Scientist: The target is FlgN, a flagellar protein from Carboxydothermus, or possibly one domain of it. What is the site like?

Colleague: It is mostly helical, with small hydrophobic side chains among charged ones. Every structure and binding effect we discuss is predicted by computation, not measured.

Scientist: Here is the target: MEEGIKELFRKEVRLLAELLVIIDEQIQNILEQKIDDFSKNLQKMAGIATEVAEVEKERYAATYGRDFSDEDAEVITALKEHARKVQEKNETLTLLLRQELSFNQFLQKNLLPEGNNSILDRQV

And the starting nanobody, numbered sequentially along its chain: DVQLQASGGGSVQAGGSLRLSCVASQNVSSFFIMGWYRQVPGSQRERVALITDRKIFYAGSVEGRFTISRDNAKNSIYLQMNNLKPEDSAVYYCRALGLREYWGQGTQVTVSS

Predicted structure:
Amino acid sequence: MEEGIKELFRKEVRLLAELLVIIDEQIQNILEQKIDDFSKNLQKMAGIATEVAEVEKERYAATYGRDFSDEDAEVITALKEHARKVQEKNETLTLLLRQELSFNQFLQKNLLPEGNNSILDRQV
Amino acid sequence: DVQLQASGGGSVQAGGSLRLSCVASQNVSSFFIMGWYRQVPGSQRERVALITDRKIFYAGSVEGRFTISRDNAKNSIYLQMNNLKPEDSAVYYCRALGLREYWGQGTQVTVSS
């Protein structure tokens, strides 16, 4: 594999590793109900996710129709593992967000009296 | 191939300070993420502080008290721990993440009240 193409793989792995750190923080922010911190990190997540998409597009274009050798296995394996972890963690984050939405909807329908403020509206 | 050696642990009273060091056997600028984790027996390792080329991250429980830094000339990262609390007592592990993950052997920190 050319060094320029290998650098694209390394850059993508680096960006995925950074994204995993932020996803883990977002999971923790939901679990601890730190809404302000969660909101601050949304821009960071979007920025890194955009960089991953651009590097991925460039990598696909640079590697179209190529075969890889055993020398490339380390960087390819690292990329696949990080991508899988990002997918798994993003699925976890999505489930936690859906649970928070469903719980809030349950409270609004079943525990909130007519005309009174929602328990959820008292949180900043 | 890659070796991380952590040191600087010890016993201190609450309010005290310690400085942990982690020396890598290769250039630390080659890793994507380096940092410190800690573990109390019977629990999972928890993230304490991470450093990348772009950013530094801290666990909420240590922010404002701990400072992570990197010295490329000495192939080392450090964790300055100030205003230590008994709940900071743990084995502290350094971690380096490049294409592979590497862990140090850990150094014990004990904070007595």
């Amino acid at each position: 594999m050319e060094e320029g193409i290998k650098e694209l793989f390394r850059k993508e792995v680096r960006l995925l590793a950074e994204l995993l750190v932020i996803i883990d923080e977002q999971i923790q922010n939901i679990l601890e109900q730190k809404i302000d911190d969660f909101s601050k990190n949304l821009q960071k997540m979007a920025g890194i996710a955009t960089e991953v998409a651009e590097v991925e597009k460039e990598r696909y274009a640079a590697t179209y129709g190529r075969d890889f050798s055993d020398e490339d296995a380390e960087v390819i394996t690292a990329l696949k593992e990080h991508a899988r972890k990002v997918q798994e963690k993003n699925e976890t984050l999505t489930l936690l967000l859906r649970q928070e939405l469903s719980f809030n909807q349950f409270l609004q329908k079943n525990l909130l009296p007519e005309g009174n403020n929602s328990i959820l509206d008292r949180q900043v | 191939d890659v070796q991380l050696q952590a040191s600087g642990g010890g016993s201190v009273q609450a309010g005290g300070s310690l400085r942990l060091s982690c020396v890598a056997s290769q250039n630390v600028s080659s890793f994507f993420i380096m940092g410190w984790y800690r573990q109390v027996p019977g629990s999972q390792r928890e993230r304490v502080a991470l450093i990348t080329d772009r950013k530094i991250f801290y666990a909420g429980s240590v922010e404002g008290r701990f400072t992570i830094s990197r010295d490329n000339a000495k192939n080392s990262i450090y964790l300055q721990m100030n205003n230590l609390k008994p709940e900071d007592s743990a084995v502290y592990y350094c971690r380096a993440l490049g294409l592979r993950e590497y862990w140090g052997q850990g150094t014990q920190v004990t904070v007595s009240s």

Each round changes the parent, the best nanobody so far. First is F32E, in CDR1, where Phe32 rests against the target's Arg10, Val13 and Arg14.

Colleague: It comes out behind in the prediction, with no reliable placement on the target. Glutamate might seem to suit the arginines, but the ring probably serves to cover their aliphatic stems and the valine.

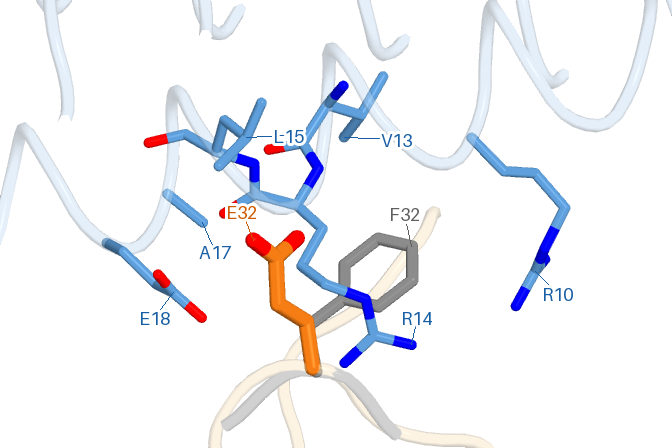
F32E on the parent's pose near target Arg10, Val13 and Arg14, with the old side chain gray, the new orange and target residues blue. These views use one predicted model apiece and draw its polar contacts as dashes; some don't hold up in repeat predictions, and the text doesn't count them.

Scientist: What about F32M with L99A? Leu99, in CDR3, touches the target's Val13, Glu74, Val75 and Ala78.

Colleague: The pair comes out far behind in the prediction, and the binding mode is uncertain. Losing the ring and shortening the leucine could both weaken packing around target Val13, but their effects can't be separated.

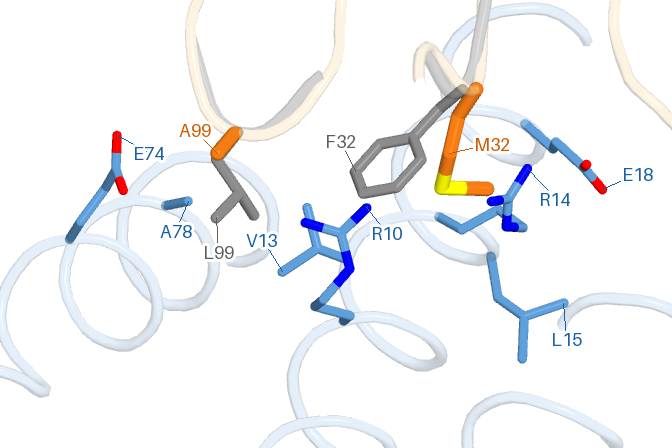
F32M and L99A laid onto the parent's pose, near target Val13, Arg14, Glu74 and Ala78.

Scientist: In CDR2, L50Q with T52I? Leu50 contacts target Val21, and Thr52 only grazes target Glu18.

Colleague: The prediction puts this far behind, without a trustworthy arrangement. A polar amide by the valine or a greasy group by the glutamate could be responsible, or both.

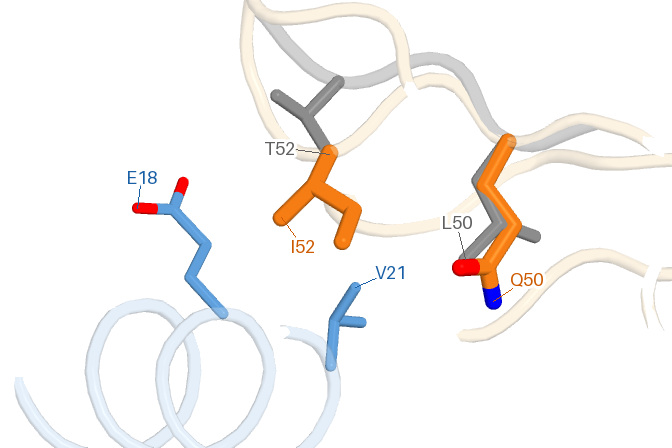
L50Q and T52I laid onto the parent's pose, near target Glu18 and Val21.

Scientist: F32Y adds a hydroxyl to the ring lying on target Arg10, Val13 and Arg14. What happens?

Colleague: It comes out far behind in the prediction and has no dependable docking. Perhaps the hydroxyl lacks room or a hydrogen-bond partner, so an aromatic ring alone isn't enough.

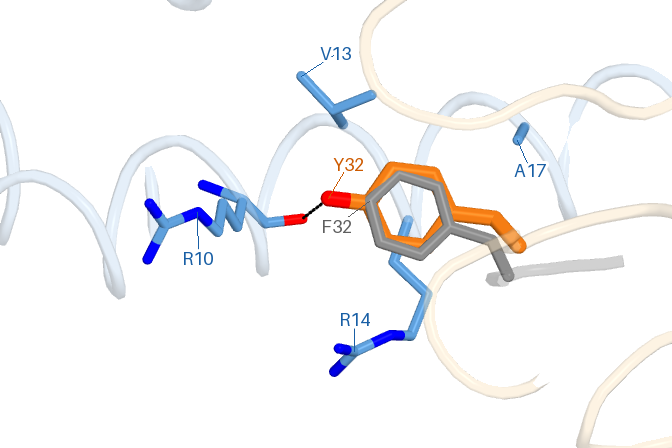
F32Y beside target Arg10, Val13, Arg14 and Ala17.

Scientist: And F57L? Phe57, in CDR2, leans on target Glu25.

Colleague: This comes out ahead in the prediction and becomes the parent. Leu57 touches target Val21 as well as Glu25. Binder Leu99 also reaches target Arg10, though binder Asp53 now sits near the like-charged target Glu18. The smaller side chain may let the surfaces settle together.

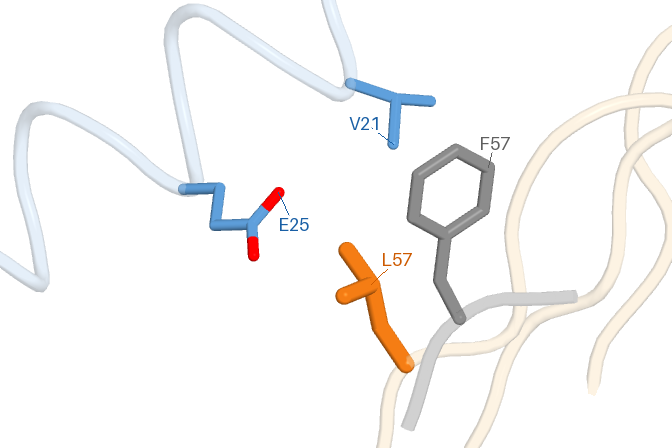
F57L beside target Val21 and Glu25.

Scientist: Then I33V with L57V? Ile33, in CDR1, now meets target Ala17 and Val21, and Leu57 meets Val21 and Glu25.

Colleague: Together they come out ahead in the prediction, and both carry forward. Val33 keeps its partners, while Val57 retains only Glu25. Binder Thr52 now presses on target Glu18, and binder Lys55 on target Ile22. Less bulk may bring CDR2 closer, though neither change can be credited alone.

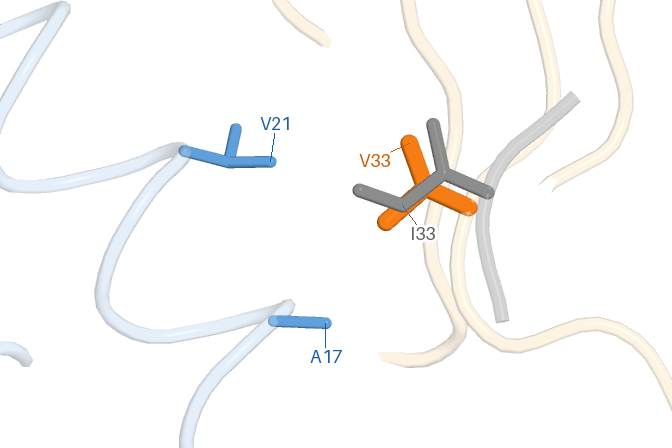
I33V beside target Ala17 and Val21.

Scientist: What does T52G do, with Thr52 now against target Glu18?

Colleague: In the prediction it comes out far behind. Glycine hardly reaches Glu18, binder Arg54 loses its salt bridge there, and binder Leu99 leaves target Arg10. New hydrogen bonds, from the CDR2 backbone to Glu18 and from binder Arg47 to target Gln28, don't compensate. Threonine probably supports the loop's shape as well as filling space.

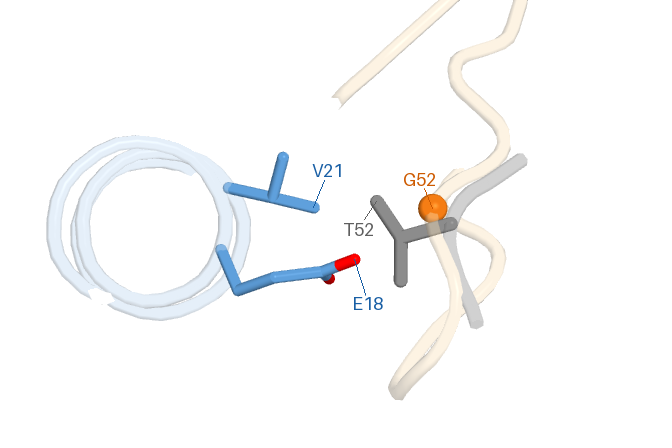
T52G beside target Glu18 and Val21.

Scientist: Back in CDR1, S29Q? Ser29 hydrogen-bonds to target Arg14 through its backbone.

Colleague: It comes out level in the prediction, so the parent stays. Gln29 makes the same bond, which presumably depends little on the side chain.

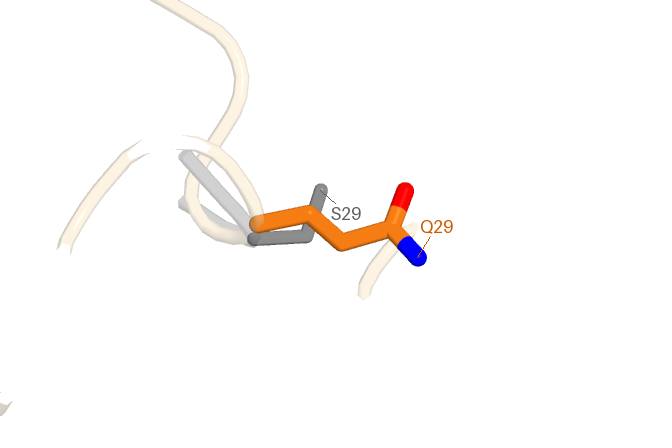
S29Q, with no target residue near enough to draw.

Scientist: And S30T? Ser30 also offers its backbone to target Arg14.

Colleague: Again the prediction is about even, and serine stays. The bond persists, and there seems to be room for the extra methyl.

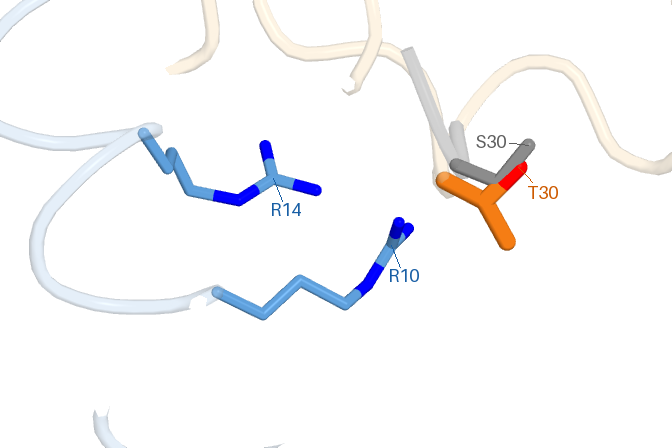
S30T beside target Arg10 and Arg14.

Scientist: How about S30L with D53S? Besides that Ser30 bond, this involves Asp53, which forms a salt bridge with target Arg14 and lies near target Glu18.

Colleague: That combination comes out far behind in the prediction, with its position on the target unresolved. Losing the bridge may outweigh any relief from repulsion, or leucine may crowd CDR1. We can't tell which.

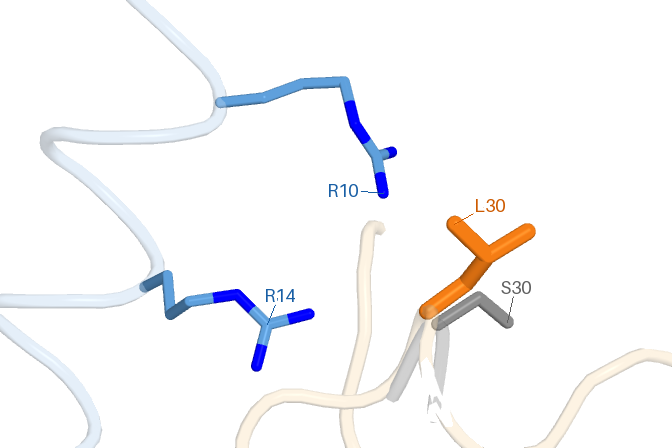
S30L laid onto the parent's pose, near target Arg10 and Arg14.

Scientist: In CDR3, R100N? Arg100 lies against target Glu74 and forms a salt bridge with it.

Colleague: Neither ahead nor behind in the prediction, so arginine remains. Asn100 hydrogen-bonds to Glu74, and binder Leu97 and Gly98 engage target His82. Meanwhile binder Thr52 loses its packing on target Glu18, and Leu99 slips off target Arg10 and Val75. Gains and losses apparently balance.

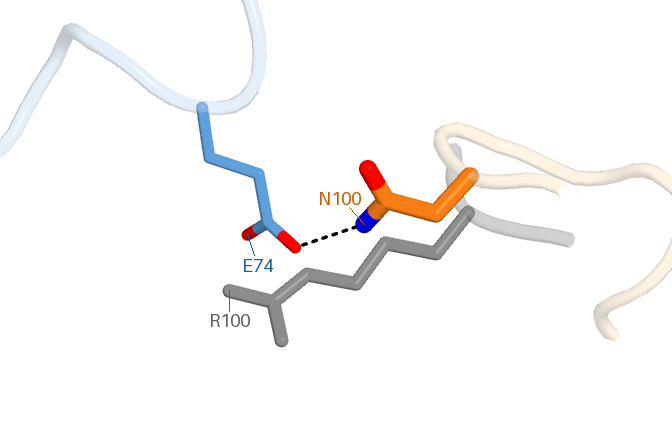
R100N beside target Glu74.

Scientist: Now F32M with R54L? Phe32 covers target Arg10, Val13, Arg14 and Ala17. Arg54 touches target Glu18 and Ile48, with salt bridges to Glu18 and Glu51.

Colleague: These come out far behind in the prediction, and no convincing complex emerges. Leucine can't pair with the glutamates, but the ring is gone too, so Arg54's own importance remains unclear.

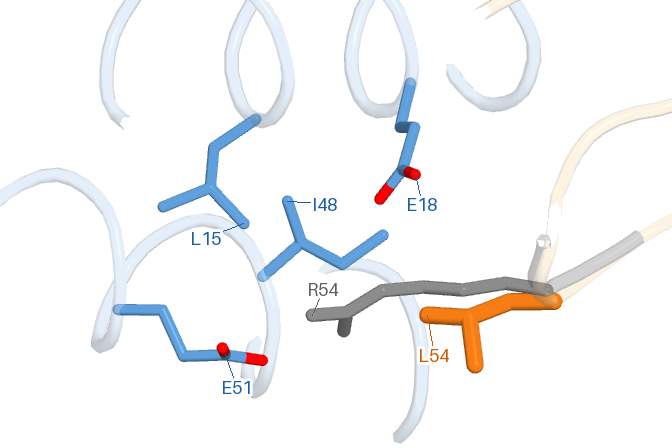
R54L laid onto the parent's pose, near target Glu18, Ile48 and Glu51.

Scientist: What of L97I? Leu97, in CDR3, just brushes target Ala17 and His82.

Colleague: The prediction has it roughly level, and it isn't kept. Ile97 skims only His82, and binder Leu99 loses target Arg10. Such a peripheral position seems to accept either hydrophobic shape.

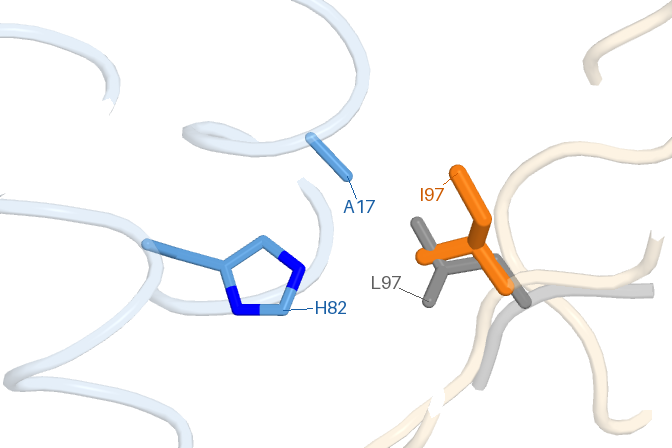
L97I beside target Ala17 and His82.

Scientist: And F32L, putting an aliphatic group where the ring meets target Arg10, Val13, Arg14 and Ala17?

Colleague: Leucine comes out far behind in the prediction, its placement in doubt. Taken with glutamate and tyrosine, that suggests this spot needs phenylalanine's particular size and flat, nonpolar face.

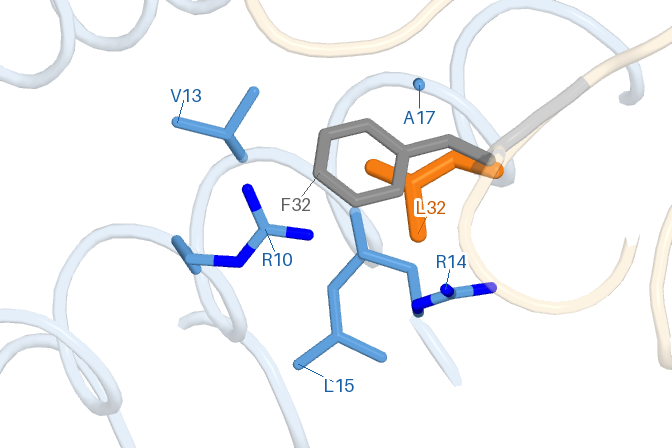
F32L beside target Arg10, Val13, Arg14 and Ala17.

Scientist: What about L97K, at that light contact with target Ala17 and His82?

Colleague: Lysine comes out behind in the prediction. It still skims His82, and binder Thr52 gains target Val21, so the contacts don't explain much. Since isoleucine is tolerated, an unpaired charge may be the cost.

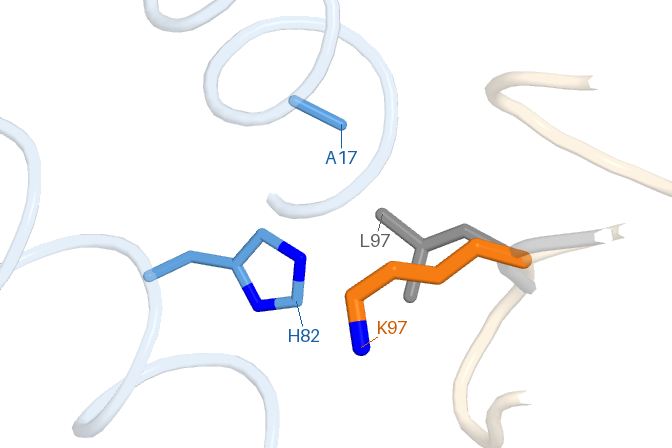
L97K beside target Ala17 and His82.

Scientist: And L99F? Leu99 sits among target Arg10, Val13, Glu74, Val75 and Ala78.

Colleague: The prediction places it behind the parent. Phe99 touches the same residues, so the contacts give no clear reason. The rigid ring may fit between the helices less comfortably.

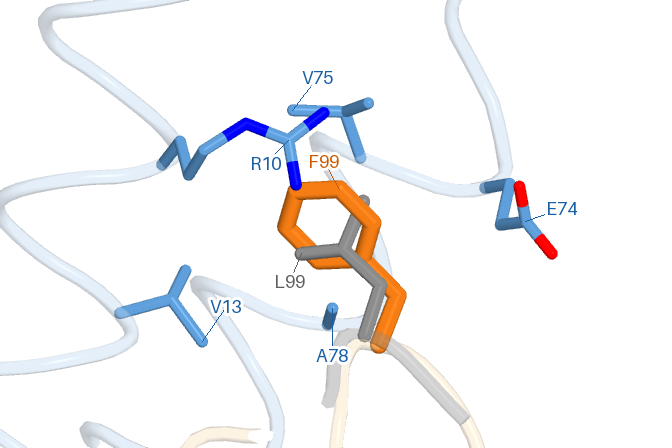
L99F among target Arg10, Val13, Glu74, Val75 and Ala78.

Scientist: Then K55L, in CDR2? Lys55 touches target Ile22, forms a salt bridge with Glu25 and hydrogen-bonds to Asn41, but sits near the target's positive Lys44.

Colleague: It comes out ahead in the prediction and is kept. Leu55 nestles against target Glu18, Val21, Ile22 and Lys44. Binder framework residue Arg47 takes over the bridge to Glu25. Binder Thr52 and the Arg54 backbone hydrogen-bond to Glu18, and Asp53 no longer crowds that glutamate. Better hydrophobic packing and less repulsion probably outweigh lysine's lost polar bonds.

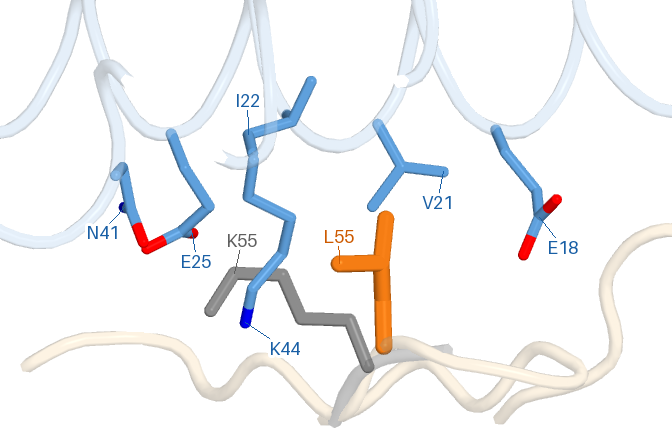
K55L among target Glu18, Val21, Ile22, Glu25, Asn41 and Lys44.

Scientist: Which design is best overall?

Colleague: That one, carrying I33V, K55L and F57V relative to the start. It comes out far ahead of the starting nanobody in the prediction, with a confidently modelled interface.

Its sequence is: DVQLQASGGGSVQAGGSLRLSCVASQNVSSFFVMGWYRQVPGSQRERVALITDRLIVYAGSVEGRFTISRDNAKNSIYLQMNNLKPEDSAVYYCRALGLREYWGQGTQVTVSS

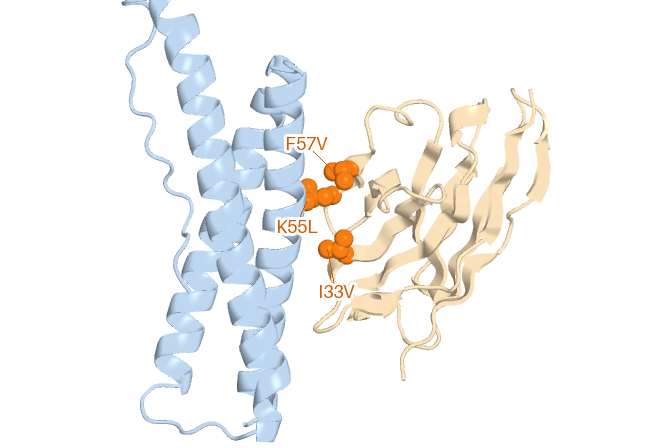
The final complex, target pale blue and binder pale orange, with side chains that differ from the start as orange spheres.

Scientist: So what does this target want from a binder?

Colleague: The predictions favor Phe32 over the target's Arg10, Val13, Arg14 and Ala17, with Leu99 reaching from Val13 toward Val75 and Ala78. Around target Val21 and Ile22 they favor modest aliphatic side chains: the binder's Val33, Leu50, Leu55 and Val57, although Val33 and Leu50 are never examined alone.

Polar partners surround that packing. Binder Thr52 meets target Glu18, Asp53 pairs with target Arg14, Arg54 with target Glu18 and Glu51, and Arg47 with target Glu25, though those salt bridges aren't tested individually. Binder positions 29, 30 and 100 tolerate the polar alternatives tried singly.

The predictions argue against replacing the binder's Phe32, and against glycine at 52, lysine at 55 or 97, and phenylalanine at 57 or 99.